Shaping a nanobody against a cysteine-rich CPCC domain

A tyrosine on a beta strand is the landmark of this site, offering a binder both an aromatic ring and a backbone open to hydrogen bonding. It belongs to our target, a cysteine-rich CPCC domain-containing protein from Streptomyces. Every structure and binding outcome here is a computed prediction, not an experimental measurement.

Target sequence: MNKDPEYVCRICGFDFEDVATWECGFPQYVICICCGMESGLEDTDLEKVRNYRAEWVANGALWASPRHQPENWDVLAQMANISAGWR

Starting nanobody: QVQLQESGGGLVQPGGSLRLSCTASESITNIYKDGWYRQISGKERELVARILIELGIIDYSDSVKGRFTITRDNTKNTVYLQMNSLKRGDTAVYYCNAQSPDDDYFPVIWGQGTQVTVSS

Numbering is sequential along each chain rather than by an antibody scheme.

At the start, the binder's framework residues Tyr37, Arg45 and Trp110 surround that tyrosine, target Tyr29. From the binding loops, or CDRs, Tyr32, Lys33 and Gln99 meet target Ile31, while Lys33 and Arg50 form salt bridges with target Glu38. Every mutation below is in the binder.

The first variant changes Pro101 to Val and Pro107 to Ser in CDR3, and ranks higher than the starting design. Val101 keeps the proline's contact with target His68 and adds Ile33, while Ser107 gives up a faint contact with target Val19. Better hydrophobic coverage or a freer backbone could explain the gain. Both mutations are carried forward.

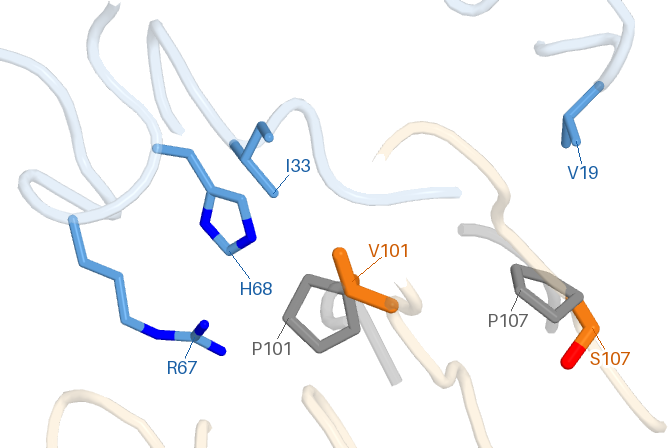
Pro101 to Val and Pro107 to Ser, with old side chains gray, new ones orange, and target Val19, Ile33, Arg67 and His68 blue. Dashes in these pictures mark polar contacts in a single prediction; the description keeps to bonds found in a majority of the models.

Changing Gln99 to Asn and Phe106 to Val in CDR3 is predicted to impair binding relative to the best design so far. Asn99 adds a hydrogen bond to the backbone of target Tyr29 and keeps the one to Ile31, but no longer packs against that isoleucine. Phe106 lies against target Phe14, Phe16, Val19 and Ile33, whereas valine reaches only Phe16. This variant alone cannot assign the blame, and it is dropped.

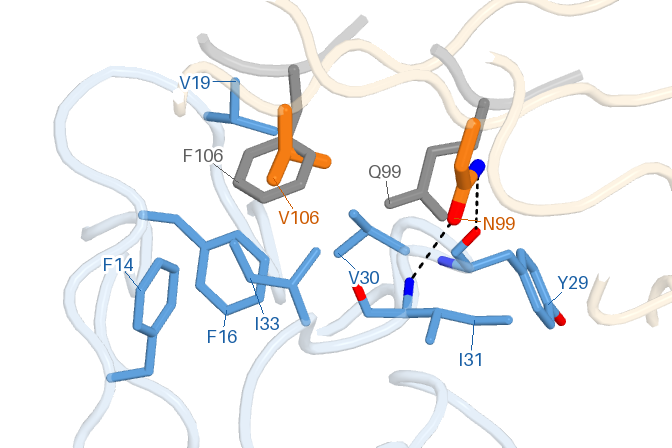
Gln99 to Asn and Phe106 to Val, with target residues including Phe16, Tyr29 and Ile31.

Leu55 to Arg in CDR2, with Asp103 to Gly in CDR3, leaves the ranking about the same. Arginine, like leucine, only grazes target Ala64, and glycine makes just a marginal new contact with target His68. Both positions seem peripheral, and neither mutation is kept.

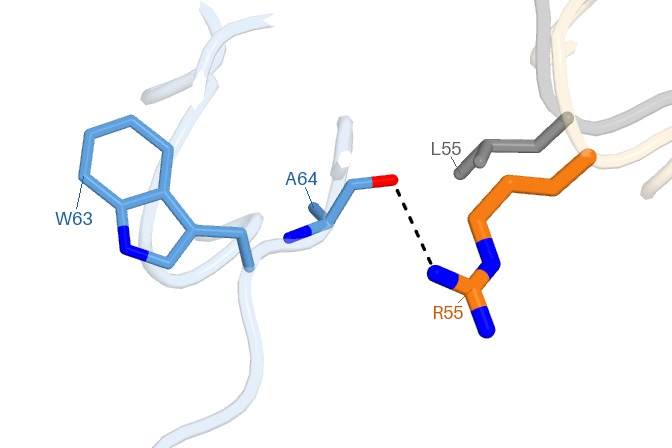
Leu55 to Arg beside target Trp63 and Ala64.

Leu52 to Ile in CDR2 is favored by the calculation and retained. Leucine scarcely reaches target Ile31, but isoleucine rests against it, and binder Arg50 also gains contact there. Since the two side chains are isomers, the benefit probably comes from shape, with a branch nearer the backbone fitting better.

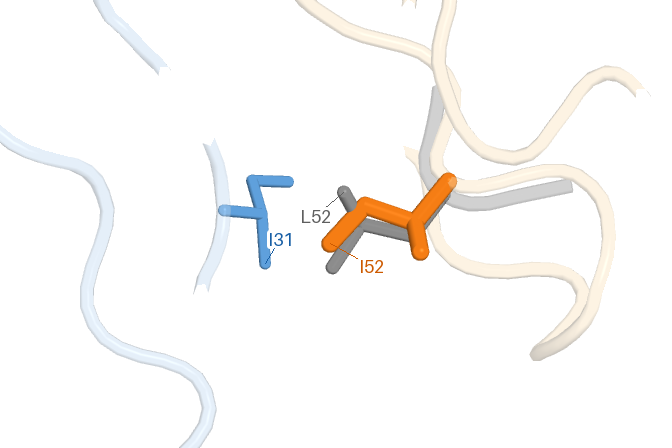
Leu52 to Ile beside target Ile31.

Together, Asp104 to Arg and Tyr105 to Lys in CDR3 are predicted to stabilize the complex. Neither old residue holds a steady contact in the best design so far. Arg104 now leans on target Phe14, while Lys105 has no lasting partner. The added positive charge may suit this target loop, which carries Asp15, Glu17 and Asp18. Both mutations stay.

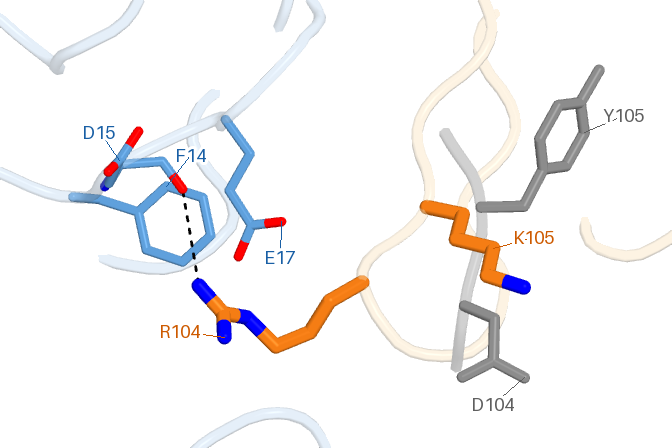
Asp104 to Arg and Tyr105 to Lys near target Phe14, Asp15 and Glu17, with the old binder overlaid on the new pose.

A variant with Glu54 to Leu and Leu55 to Phe in CDR2 ranks far lower and is discarded. Glu54 hydrogen bonds to target Ser65 and forms a salt bridge with Arg67, while leucine merely touches Ser65. Phe55 extends its position's contact from target Ala64 to Ser65 and Pro66. The lost polar pairing, the bulky ring or both could be responsible.

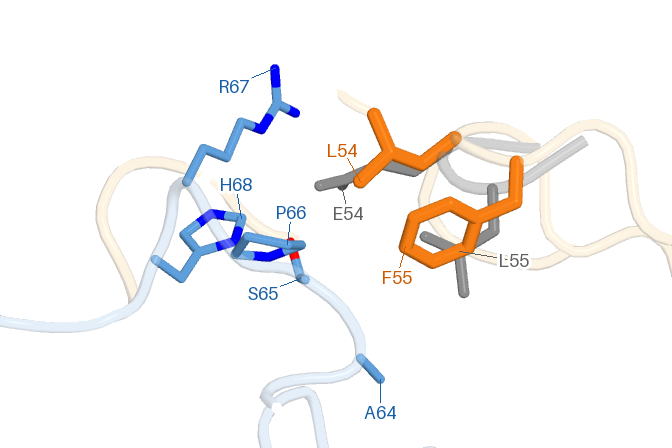
Glu54 to Leu and Leu55 to Phe along target Ala64 through His68.

Leu55 to Val makes little difference to predicted binding. The shorter side chain nearly loses touch with target Ala64, suggesting that this contact contributes little. Leucine remains.

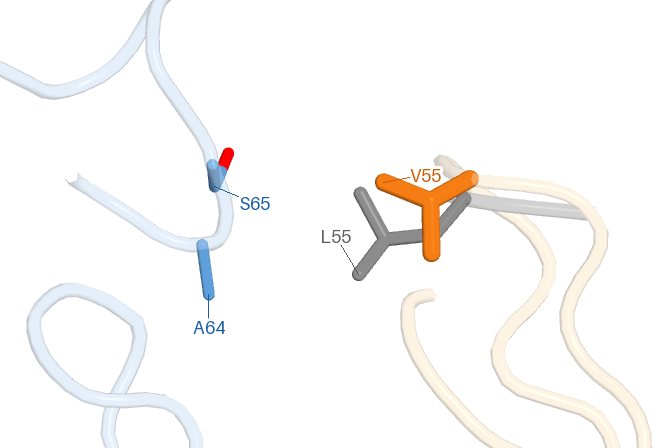
Leu55 to Val near target Ala64 and Ser65.

Combining Arg50 to Pro with Leu55 to Phe in CDR2 is computed to be strongly unfavorable. Proline loses the salt bridge to target Glu38, and Phe55 contacts target Ser65 as well as Ala64. Proline may also distort the backbone, but Phe55 appears in both large losses so far, so the cause is unresolved. Neither mutation is adopted.

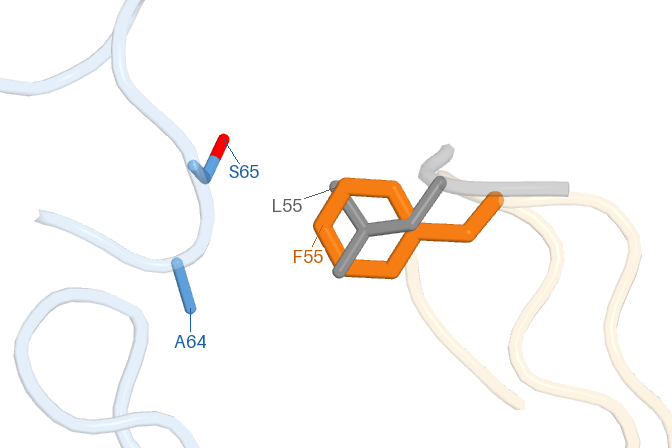
Leu55 to Phe with target Ala64 and Ser65.

Phe106 to Val, now on its own, is predicted to improve binding and joins the design. Again valine keeps only Phe16 of the target's hydrophobic patch. However, binder Arg104 shifts from target Phe14 to Pro70, and binder Lys105 gains a salt bridge to target Asp18. A smaller residue may let these charged neighbors settle. The result casts suspicion on Asn99 in the earlier pair, although that variant also lacks Ile52, Arg104 and Lys105.

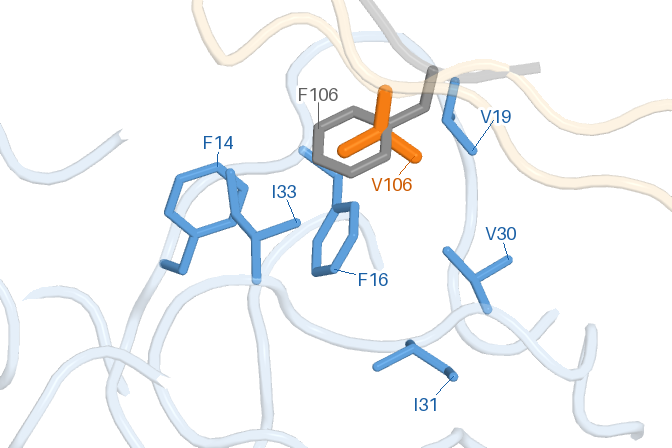
Phe106 to Val among target residues including Phe14, Phe16, Val19 and Ile33.

With Val108 to Asn in CDR3, the ranking is essentially unchanged. Asparagine preserves the contact with target Val30 and adds a hydrogen bond to the backbone of Gln28. That bond may only repay the cost of stripping water from the amide. Valine stays.

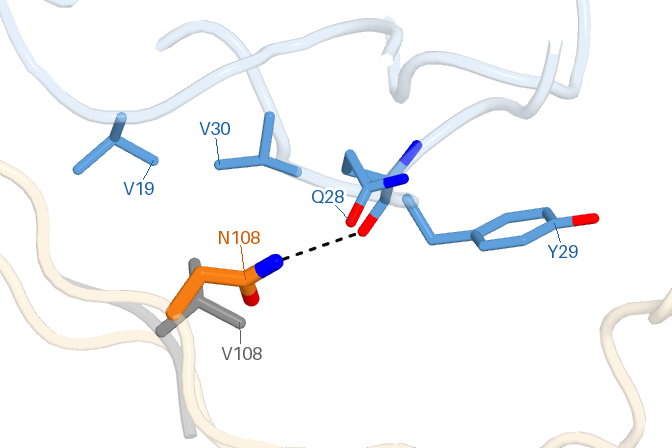
Val108 to Asn with target Val19, Gln28, Tyr29 and Val30.

Tyr32 to Arg in CDR1 is predicted to destabilize the complex greatly. Tyrosine nestles against target Ile31, Ile33 and Ser65, whereas arginine only skims these residues and their neighbors. A flexible, charged chain is probably a poor substitute for a flat ring over the isoleucines, and the mutation is rejected.

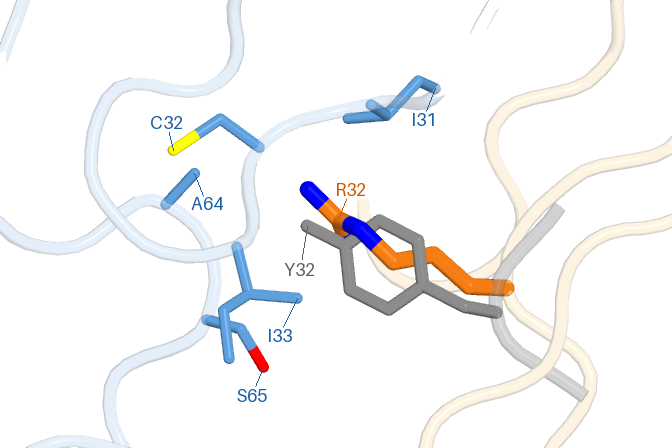
Tyr32 to Arg with target Ile31, Cys32, Ile33, Ala64 and Ser65.

Ile52 to Phe in CDR2 is heavily disfavored by the calculation. Both side chains contact target Ile31, so the contacts do not explain the drop. Taken with the leucine result, it suggests a space suited to a compact, beta-branched residue. Isoleucine is retained.

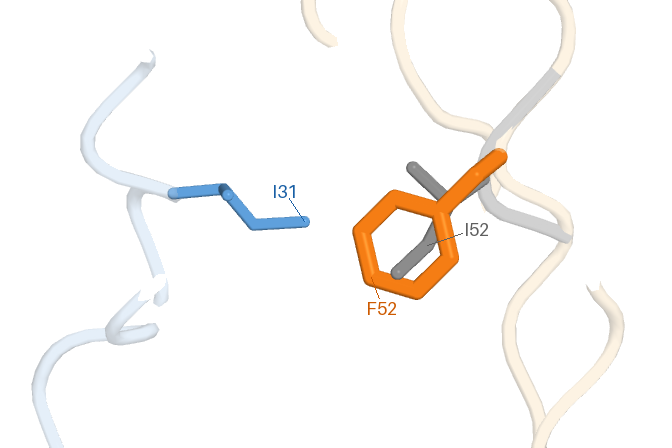
Ile52 to Phe next to target Ile31.

The variant pairing Arg50 to Glu in CDR2 with Val106 to Ile in CDR3 ranks about level with the best design so far. Glu50 replaces the salt bridge to target Glu38 with a nearby like charge, while Ile106 reaches target Phe14 in addition to Phe16. Binder Glu44 also picks up target Phe26. Either gains offset the repulsion or the salt bridge matters little. The pair is not kept.

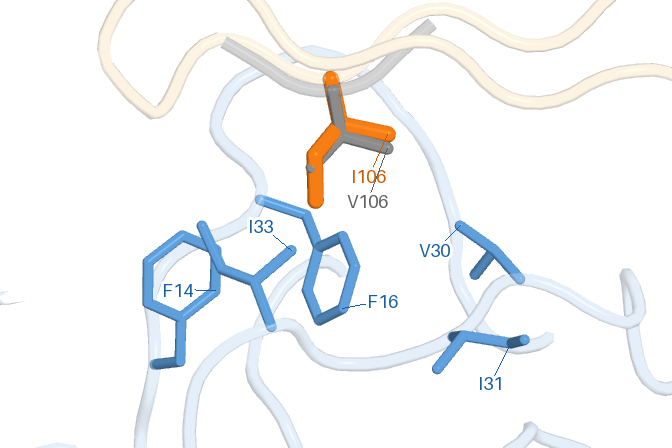
Val106 to Ile with target Phe14, Phe16, Val30, Ile31 and Ile33.

Asn97 to Arg, at the base of CDR3, is computed to be roughly neutral and is set aside. A glancing contact with target Tyr29 gives way to a hydrogen bond with the backbone of Gln28. As at binder position 108, this bond brings no evident benefit.

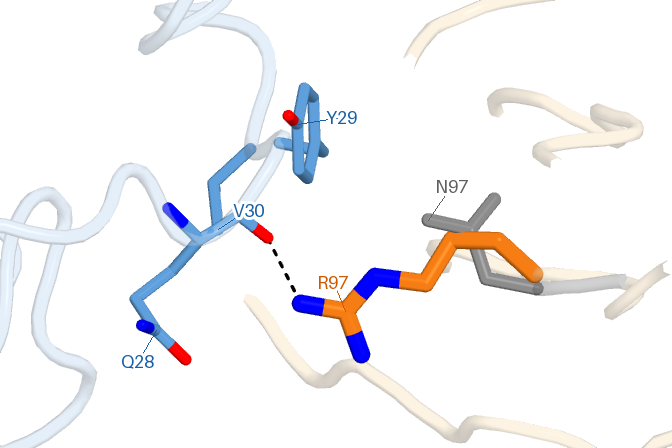
Asn97 to Arg beside target Gln28, Tyr29 and Val30.

Leu55 to Ala in CDR2, together with Gln99 to Tyr in CDR3, is predicted to impair binding severely. Alanine loses contact with target Ala64. Tyrosine reproduces glutamine's packing against target Val30 and Ile31 and its hydrogen bond to the Ile31 backbone, so the contacts explain little. Because valine is tolerated at position 55, crowding by Tyr99 is a plausible but unproven cause. Both mutations are dropped.

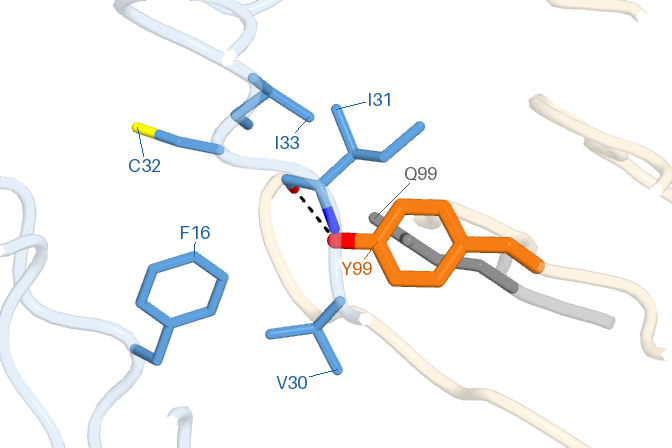
Gln99 to Tyr with target Phe16 and Val30 through Ile33.

Val101 to Met in CDR3 ranks lower and is not adopted. Methionine keeps target Ile33 but loses His68, and binder Arg104 parts from target Pro70. The short, branched valine may span Ile33 and His68 better than a long, flexible chain.

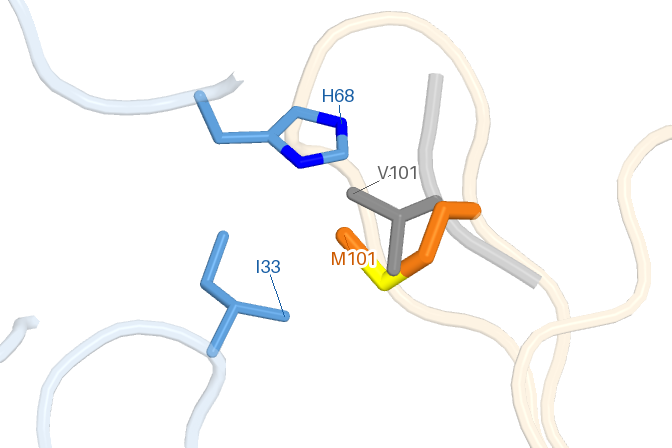
Val101 to Met near target Ile33 and His68.

The best design overall carries Leu52 to Ile, Pro101 to Val, Asp104 to Arg, Tyr105 to Lys, Phe106 to Val and Pro107 to Ser. It ranks far higher than the start, and its interface is predicted with confidence.

Final sequence: QVQLQESGGGLVQPGGSLRLSCTASESITNIYKDGWYRQISGKERELVARIIIELGIIDYSDSVKGRFTITRDNTKNTVYLQMNSLKRGDTAVYYCNAQSVDDRKVSVIWGQGTQVTVSS

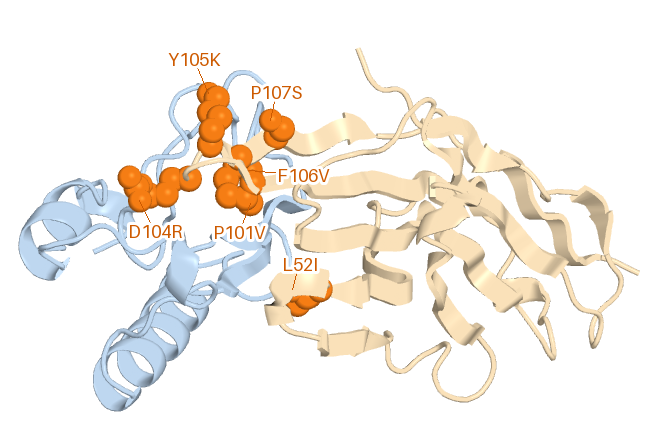
The final complex, with the target pale blue, the binder pale orange and the side chains that differ from the start as orange spheres.

The predictions favor a binder that fits closely around target Ile31 and Ile33, using the ring of Tyr32, the compact branches of Ile52 and Val101, and Gln99 for both packing and a backbone hydrogen bond. The framework contacts with target Tyr29 and the salt bridge from binder Lys33 to target Glu38 persist, though no variant tests them.

In CDR3, the calculations favor positive charge beside a small hydrophobic residue. In the final model, binder Arg104 meets target Ile33, His68 and Pro70, Lys105 pairs with target Glu17 and Asp18, and Val106 covers target Phe16. Keeping binder Glu54 opposite target Arg67 also looks prudent.

The predictions argue against arginine at binder position 32, phenylalanine at 52 and methionine at 101. Less certainly, since the evidence comes from paired mutations, they discourage proline at 50, phenylalanine at 55 and replacing Gln99. On this surface, they reward a matching shape more than added bulk or an extra hydrogen bond.